The target is a bacterial polymerase beta nucleotidyltransferase domain-containing protein.

Target sequence: MDPQKTYRDYWRCRIIEQQAQQQQSIQQARRELQRIVDLLVREFGVERIIVFGSLVRGGFTPESDIDLAVAGLPVDAYFTAMAAVNHITERWVDLKPLEDLHPHFRQRVFETGEEIYARDLCE

Starting minibinder sequence: SMLSKEEVIRIGKEELREEGVPERLVKRFVEEVKDLSDDEIEEANEIYKNGKMMRPGQPNSLAMGVFDVLYKKKKKQ

Predicted structure:
Amino acid sequence: MDPQKTYRDYWRCRIIEQQAQQQQSIQQARRELQRIVDLLVREFGVERIIVFGSLVRGGFTPESDIDLAVAGLPVDAYFTAMAAVNHITERWVDLKPLEDLHPHFRQRVFETGEEIYARDLCE
Amino acid sequence: SMLSKEEVIRIGKEELREEGVPERLVKRFVEEVKDLSDDEIEEANEIYKNGKMMRPGQPNSLAMGVFDVLYKKKKKQ
């Protein structure tokens, strides 16, 4: 039996298992995210939702947050929206209002994030 | 031991600032806590002390206890 072949089979199996776990975490988070989007649109009337962070860049784990930037969330609804979205899932949801972000960070969110909701594009 | 409204404001503000929450929202948080009743402050304290209303791996925070009280209050309307 070739020991070098046995060693390569071992670490390849571990890599495959890690990738499968990561994909399951991403799939679960994407299902949760759809529920969060529906709630934010239906109950809070948000105009845009951009997901960013590890769910988009990679490296997403079972312990990773869901990072969202939202437009059109009134300041008087922010805290109730935070509570509402975090009641949906076991995972922490970090909700950032686009209108209040530092300009450099906001630009990075637009450049690297995935826009998952936008209200009617006609003005 | 139950935190007073003044302590809820002081601690909650620091938590929000440490999380990078914009000062406009920190000011709004103070206004919201000032409008809470004694019973609502007590409920926020209970949520905070129990920690089990917070998700595993999340910061155990007084601010989140206040968010839950505000959320329940809005749904009651």
């Amino acid at each position: 039996m070739d020991p070098q072949k046995t060693y390569r089979d071992y670490w390849r199996c571990r890599i495959i298992e890690q990738q499968a776990q990561q994909q399951q975490s991403i799939q679960q988070a994407r299902r949760e995210l759809q529920r969060i989007v529906d709630l934010l649109v239906r109950e809070f009337g948000v105009e845009r939702i951009i997901v960013f962070g590890s769910l988009v860049r990679g490296g997403f784990t079972p312990e990773s947050d869901i990072d969202l930037a939202v437009a059109g969330l009134p300041v008087d609804a922010y805290f109730t929206a935070m509570a509402a979205v975090n009641h949906i899932t076991e995972r922490w949801v970090d909700l950032k209002p686009l209108e209040d972000l530092h300009p450099h960070f906001r630009q990075r969110v637009f450049e690297t994030g995935e826009e998952i909701y936008a209200r009617d594009l006609c003005e | 031991s139950m935190l007073s409204k003044e302590e809820v404001i002081r601690i909650g503000k620091e938590e929000l600032r440490e999380e990078g929450v914009p000062e406009r929202l920190v000011k709004r948080f103070v206004e919201e806590v000032k409008d809470l009743s004694d019973d609502e402050i007590e409920e926020a304290n209970e949520i905070y002390k129990n920690g089990k209303m917070m998700r595993p791996g999340q910061p155990n925070s007084l601010a989140m206890g206040v968010f839950d009280v505000l959320y329940k209050k809005k749904k009651k309307q």

All structures and outcomes here are computed predictions, not laboratory measurements.

## Step 1: E32Q

Binder Glu32, in helix 2, only grazes target Phe79. What is the verdict on E32Q?

Prediction: Beneficial, and it is kept. Gln32 hydrogen-bonds to the backbone of target Asp76. Binder Arg28 forms a salt bridge with Asp76, while it and binder Leu70 stop packing against Phe79. Removing a negative charge near an aspartate probably helps.

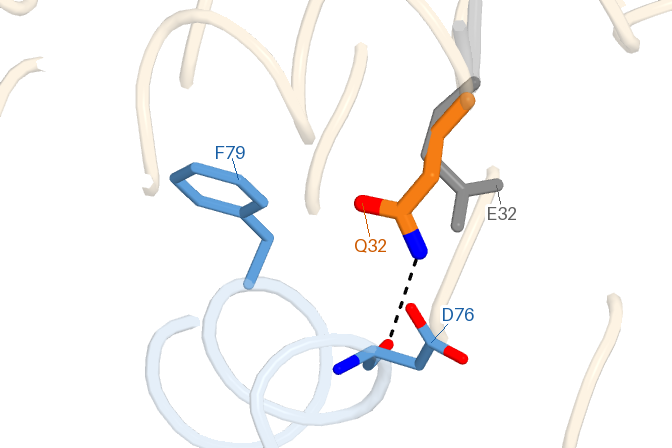
E32Q beside target Asp76 and Phe79, with the old side chain gray, the new one orange and target residues blue. Throughout, dashed lines are the polar contacts of just the one model drawn; the discussion ignores those that don't recur across predictions.

## Step 2: L16V and V21F

Binder Leu16, in helix 1, rests on target Phe79, and loop residue Val21 brushes target Tyr78. Are L16V and V21F good or bad for binding?

Prediction: Good, and both carry forward. Val16 still meets Phe79, Phe21 lies against target Tyr78, Met82 and Lys96, and binder Pro22 gains target Pro97. The hydrophobic surfaces may fit better, but neither substitution can be credited alone.

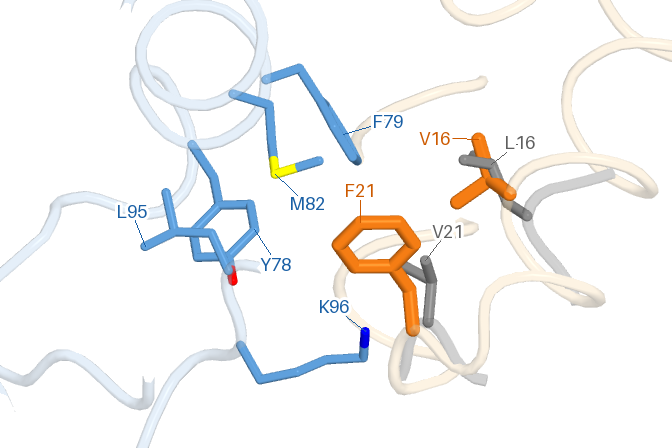
V21F and L16V with target Tyr78, Phe79, Met82 and Lys96.

## Step 3: R55Y

Arg55, in a binder loop, leans on target Arg91. Is R55Y positive, negative or null for affinity?

Prediction: Null, most likely, so Arg55 stays. The tyrosine meets target Ala83 and Asn86 instead, apparently an even trade.

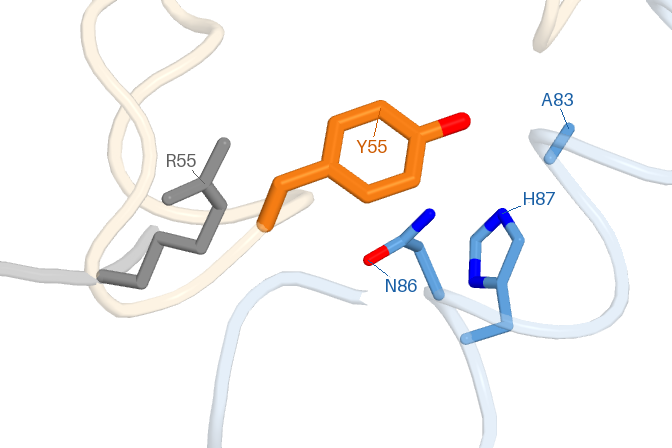
R55Y near target Ala83, Asn86 and His87, with the old binder laid onto the new pose.

## Step 4: F29I, Q58I and M64I

Binder Phe29, in helix 2, contacts target Phe79, while binder Gln58 (loop) and Met64 (helix 4) contact target Trp92. Do F29I, Q58I and M64I give a worse binder than the best design so far?

Prediction: Yes, far worse, and all are dropped. The variant cannot be reliably placed on the target. Isoleucine branches close to the backbone and may fit these aromatic patches poorly, though the responsible substitution is unknown.

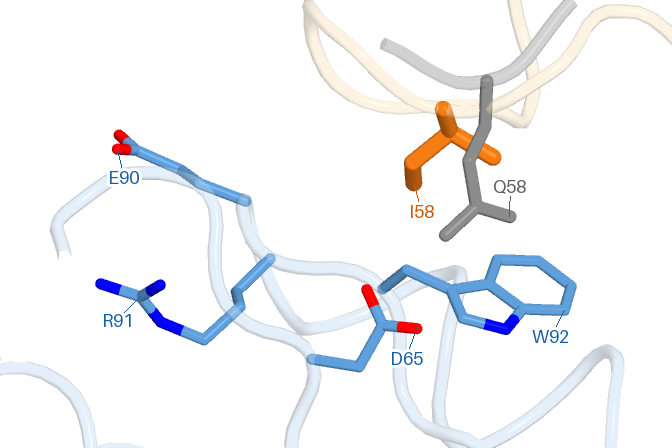
Q58I with target Asp65, Glu90, Arg91 and Trp92.

## Step 5: R28E, E31K and R55K

In binder helix 2, Arg28 touches target Val75 and Glu31 has no lasting contact; binder Arg55 touches target Arg91. What is the verdict on R28E, E31K and R55K?

Prediction: Beneficial, and all are kept. Glu28 lies against target Val75, Asp76 and Phe79, while Lys31 stays unengaged. Lys55 hydrogen-bonds to the target backbone at Asn86 and Thr89 and nestles against Asn86, Arg91 and Trp92. Binder Met53 gains target His87, though Val16 loses target Phe79 and Phe21 loses target Lys96. Lysine's amino group suits backbone carbonyls and may contribute, but its effect is not isolated.

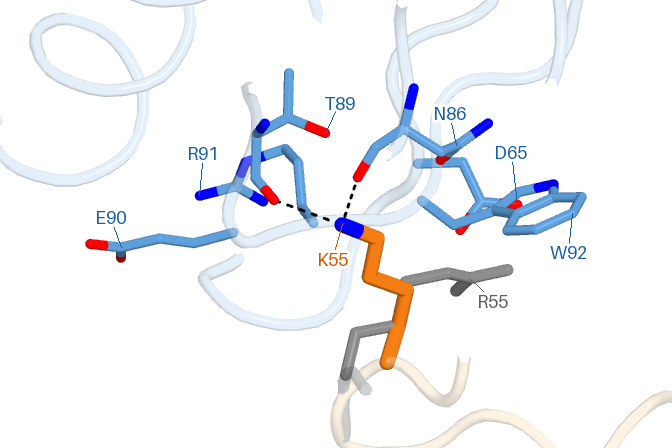
R55K with target Asn86, Thr89, Arg91 and Trp92.

## Step 6: F67I

Binder Phe67, in helix 4, sits against target Phe79 and Met82. Is F67I good or bad for binding?

Prediction: Neither, so Phe67 stays. Ile67 keeps both partners, suggesting that a ring is not essential. Elsewhere, binder Lys55 gains hydrogen bonds, while binder Leu25, Met53 and Gln58 lose contacts.

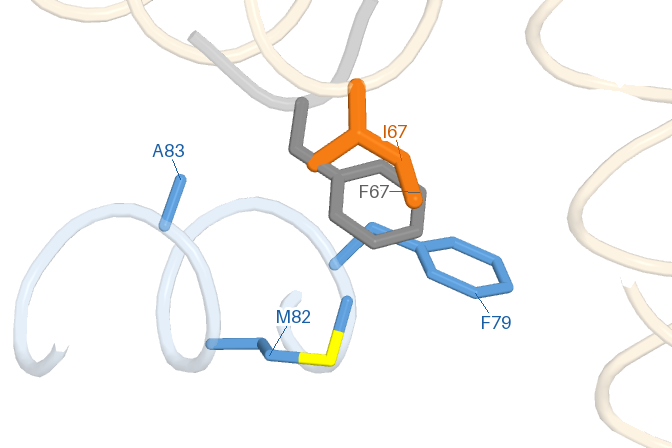
F67I with target Phe79, Met82 and Ala83.

## Step 7: F29M, F67M and K75R

Binder Phe29 and Phe67 share target Phe79, and Phe67 also reaches target Met82. Lys75, in binder helix 4, has no stable partner. Are F29M, F67M and K75R together positive, negative or null for affinity?

Prediction: Negative, most likely, and none is kept. The methionines retain the same partners, and Arg75 skims target Glu43. Flexible chains may pack less firmly than the rings, though the contacts alone do not explain the decline.

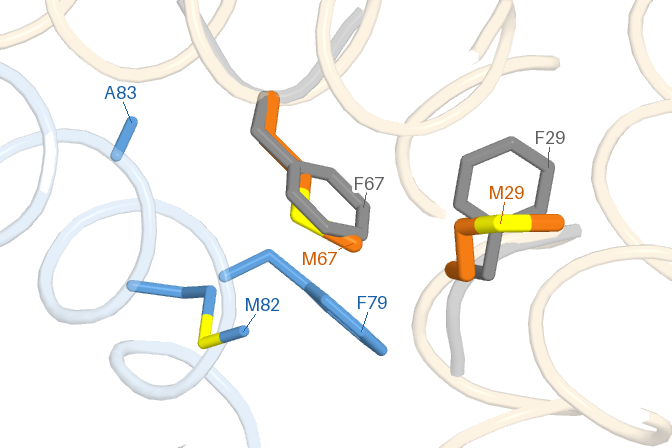
F67M and F29M with target Phe79, Met82 and Ala83.

## Step 8: E14K

Glu14, in binder helix 1, makes no lasting target contact. Does the E14K variant bind worse than the best design so far?

Prediction: No, it is about equivalent, and Glu14 stays. Lys14 also finds no partner, probably explaining why reversing the charge matters little.

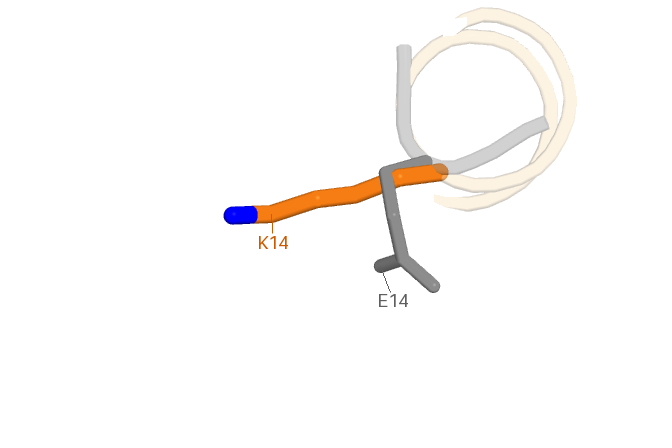
E14K, with no target residue close enough to draw.

## Step 9: D35E

Asp35, in binder helix 2, has no steady partner on the target. What is the verdict on D35E?

Prediction: Neutral, and it is not adopted. Glu35 keeps the charge, and its extra length brings no stable contact.

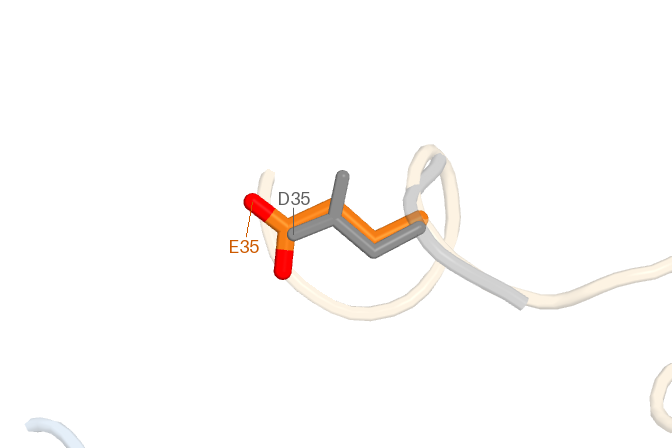
D35E, with no target residue near enough to show.

## Step 10: L70G

Leu70, in binder helix 4, lightly touches target Phe79 and Thr80. Is L70G good or bad for binding?

Prediction: Bad, so Leu70 stays. Gly70 loses both contacts, and binder Gln58 loses its hydrogen bond to target Asp65, although Lys55 gains one to target Thr89. Glycine may loosen the helix that presents several interface residues.

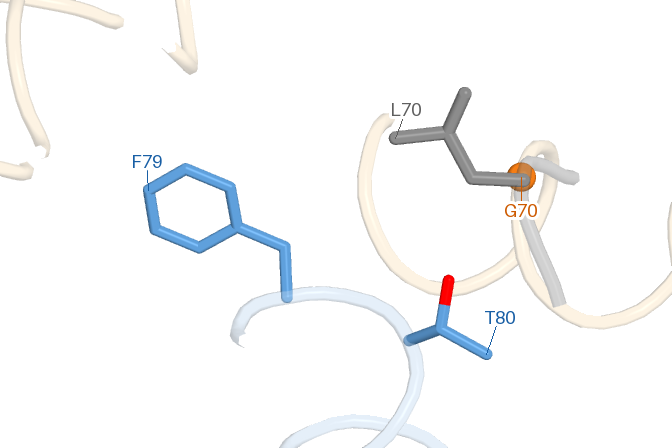
L70G with target Phe79 and Thr80.

## Step 11: K31E, M53D and D68Q

Binder Lys31 has no regular contact. Target His87 packs against binder Met53, in a loop, and hydrogen-bonds to binder Asp68, in helix 4. How do K31E, M53D and D68Q rate for affinity: positive, negative or null?

Prediction: Negative, most likely, and all are discarded. Glu31 and Asp53 lack steady partners, and Gln68 merely grazes target Ala83. Binder Val16 and Pro59 gain target Phe79 and Trp92, respectively, but Gln58 loses its bond to target Asp65. Releasing His87 at both positions is a plausible cause.

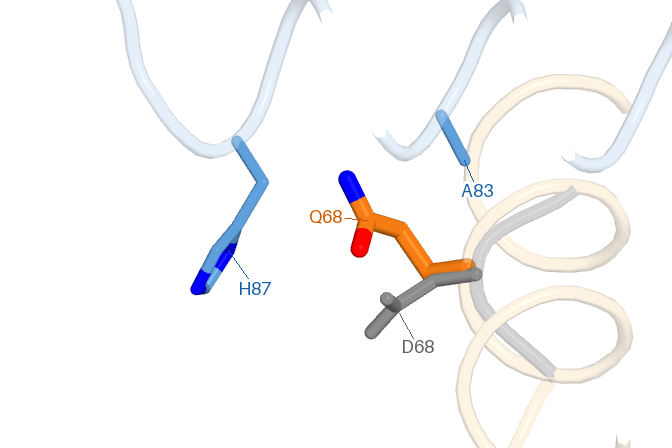
D68Q with target Ala83 and His87.

## Step 12: K75R

Binder Lys75 has no lasting target contact. Does K75R alone give a worse binder than the best design so far?

Prediction: No, a roughly equivalent one, so Lys75 stays. Arg75 forms a salt bridge with target Glu43, perhaps too exposed to water to add much. This points to the methionines as the likelier problem in step 7.

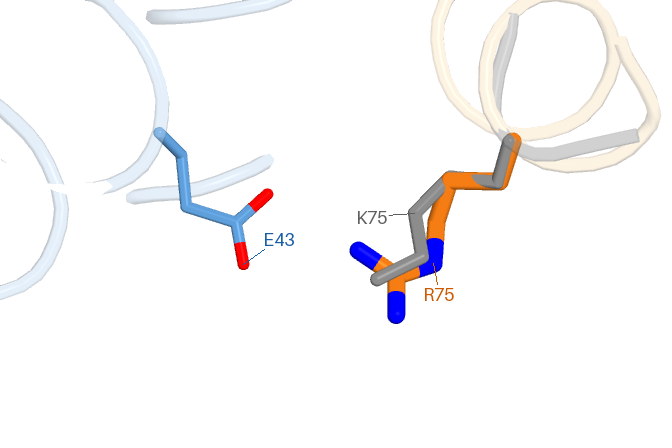
K75R with target Glu43.

## Step 13: E18K, L25Q and E28K

Binder Glu18, in helix 1, is unengaged. In helix 2, Leu25 sits among target Val75, Tyr78, Phe79 and Pro97, and Glu28 meets target Val75, Asp76 and Phe79. What is the verdict on E18K, L25Q and E28K?

Prediction: Detrimental, and none carries forward. Lys18 remains unengaged and Lys28 keeps the same partners, but Gln25 retains only Tyr78. Binder Val16, Phe21 and Met53 gain some packing. A polar amide in a hydrophobic patch is the likeliest cause, though it is not tested alone.

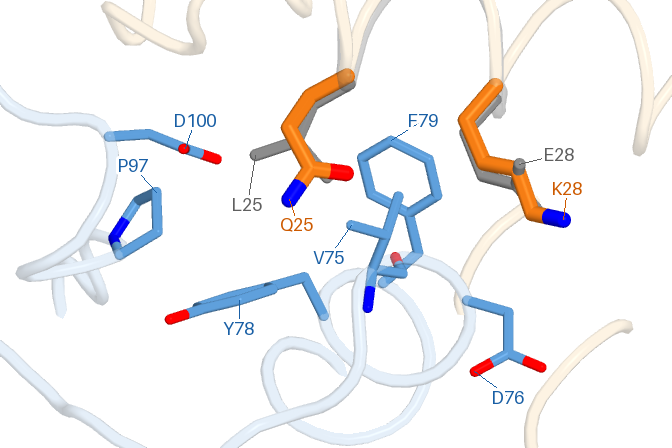
L25Q and E28K with target Val75, Asp76, Tyr78, Phe79 and Pro97.

## Step 14: L25D

Binder Leu25 covers the patch formed by target Val75, Tyr78, Phe79 and Pro97. Is L25D good or bad for binding?

Prediction: Very bad, so Leu25 stays. No dependable bound arrangement emerges. Burying a short, charged side chain here probably sacrifices packing and strips water from the charge without offering it a partner.

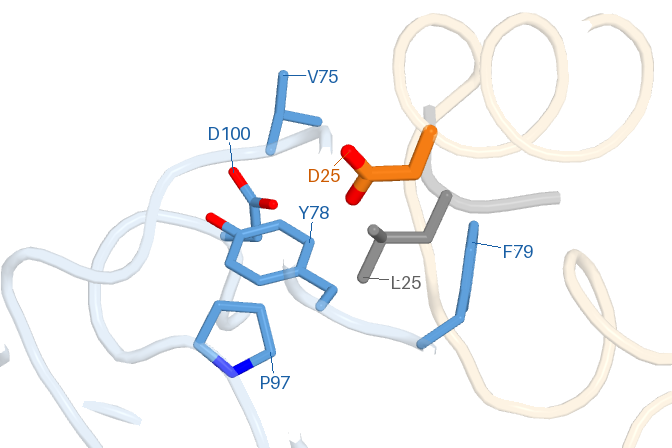
L25D with target Val75, Tyr78, Phe79 and Pro97.

## Step 15: E28I, F29P and K55R

Binder Glu28 meets target Val75, Asp76 and Phe79, and Phe29 also meets Phe79. Binder Lys55 engages target Asn86, Thr89, Arg91 and Trp92. Are E28I, F29P and K55R positive, negative or null for affinity?

Prediction: Strongly negative, most likely, and all are dropped. The modelled complex is too uncertain to assign contacts. Proline may disrupt helix 2 as well as removing an aromatic ring, but the other substitutions could contribute.

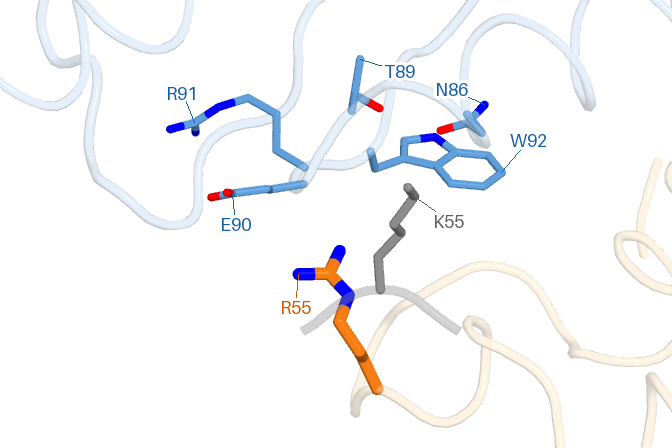
K55R near target Asn86, Thr89, Arg91 and Trp92, with the variant laid onto the earlier design's pose.

## Step 16: I47L and L70I

Ile47, in binder helix 3, has no stable target contact, and Leu70 brushes target Phe79 and Thr80. Does the variant with I47L and L70I bind worse than the best design so far?

Prediction: Yes, it is worse, and is set aside. Leu47 stays unengaged, Ile70 brushes only Thr80, and binder Lys74 gains a hydrogen bond to the backbone of target Asp76. These small shifts do not clearly explain the loss; packing within the binder may suffer.

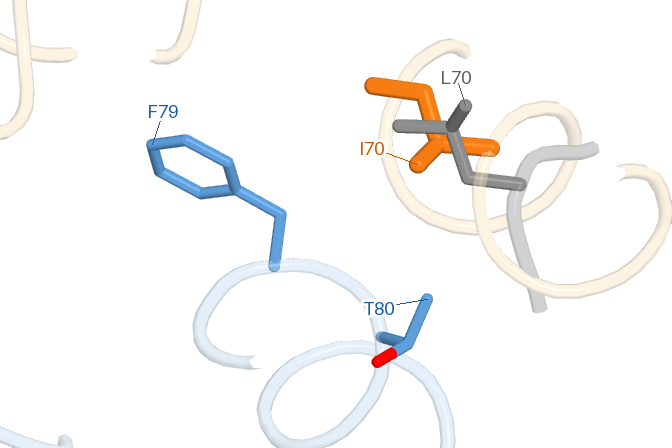
L70I with target Phe79 and Thr80.

## Step 17: E19M, L70V and K74E

Binder Glu19, in helix 1, makes a backbone hydrogen bond to target Lys96. In helix 4, Leu70 skims target Phe79 and Thr80, and Lys74 rests on Thr80. What is the verdict on E19M, L70V and K74E?

Prediction: Neutral, and none is adopted. Met19 preserves the backbone bond, Val70 skims Thr80, and Glu74 adds a hydrogen bond to its Thr80 contact. Binder Val16 and Met53 gain target Phe79 and Ala83, respectively. These positions seem fairly tolerant, though opposing effects could cancel.

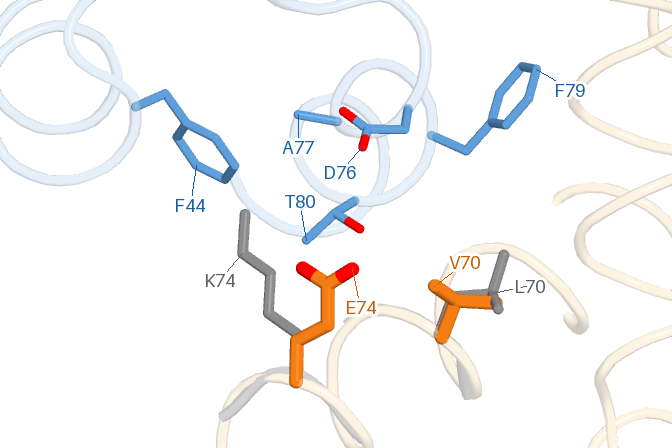
K74E and L70V with target Asp76, Phe79 and Thr80.

## Step 18: F21V, K55F and F67L

Binder Phe21 contacts target Tyr78 and Met82, Lys55 engages target Asn86, Thr89, Arg91 and Trp92, and Phe67 contacts target Phe79 and Met82. Are F21V, K55F and F67L good or bad for binding?

Prediction: Neither, and none is kept. Val21 grazes Tyr78 and Phe79, and Leu67 retains only Phe79. Phe55 gives up the hydrogen bonds but covers target Ala83, Asn86, His87 and Trp92. Binder Pro56 gains target Glu90 and Arg91, while binder Glu28, Met53 and Gln58 lose contacts. New loop packing may offset the losses.

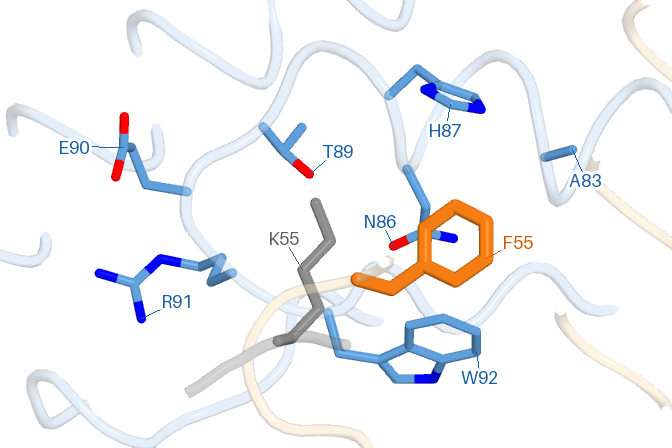
K55F with target Ala83, Asn86, His87 and Trp92.

## Step 19: F21D

Binder Phe21 lies against target Tyr78 and Met82. Is F21D positive, negative or null for affinity?

Prediction: Null, most likely, so Phe21 stays. Asp21 hardly reaches Tyr78, while binder Gln32 and Leu70 settle against target Phe79. The loop may let the charge remain in water. The ring appears dispensable here, a reason not to credit it alone for step 2.

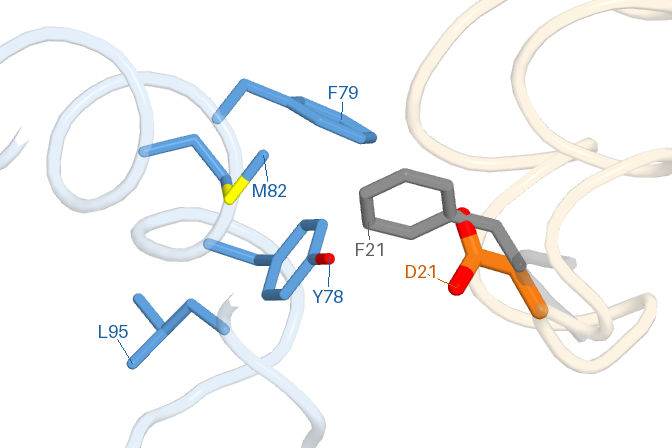
F21D with target Tyr78, Phe79, Met82 and Leu95.

## What the predictions favor

The best design overall comes from step 5. It carries L16V, V21F, R28E, E31K, E32Q and R55K, and is predicted to bind far better than the start, with a confidently modelled interface.

Final sequence: SMLSKEEVIRIGKEEVREEGFPERLVKEFVKQVKDLSDDEIEEANEIYKNGKMMKPGQPNSLAMGVFDVLYKKKKKQ

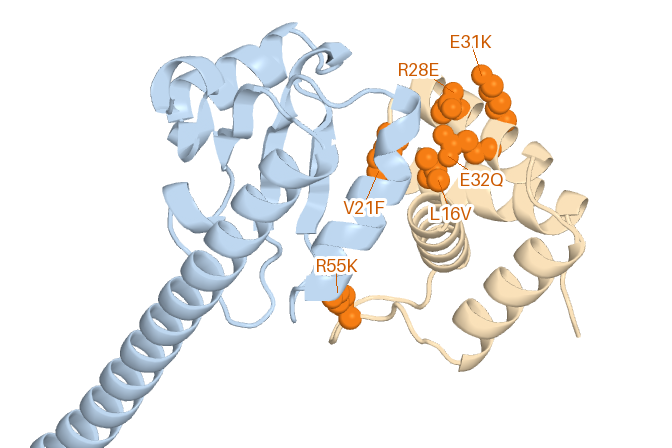
The final complex, with the target pale blue, the binder pale orange and side chains that differ from the start as orange spheres.

The predictions favor hydrophobic cover around target Phe79, supplied by binder Leu25, Phe29 and Phe67. The evidence is clearest for Leu25. Position 67 also accepts isoleucine, while every replacement of Phe29 fares worse, always alongside other substitutions. Binder Met64 and Gln58 cover target Trp92, and binder Tyr71, never varied, spans target Thr80, Ala83, Ala84 and His87.

Around this core, the favored design places neutral Gln32 by the backbone of target Asp76, Lys55 by the backbone of target Asn86 and Thr89, Met53 and Asp68 at target His87, and Arg24 opposite target Asp100. Of these, only Gln32 shows a predicted gain in isolation.

The predictions argue against aspartate, and probably other polar residues, at binder position 25, and against glycine at 70. Less certainly, they disfavor proline at 29, methionines at both 29 and 67, and giving up the contacts with target His87. Single substitutions at binder positions 14, 35 and 75 offer no expected gain.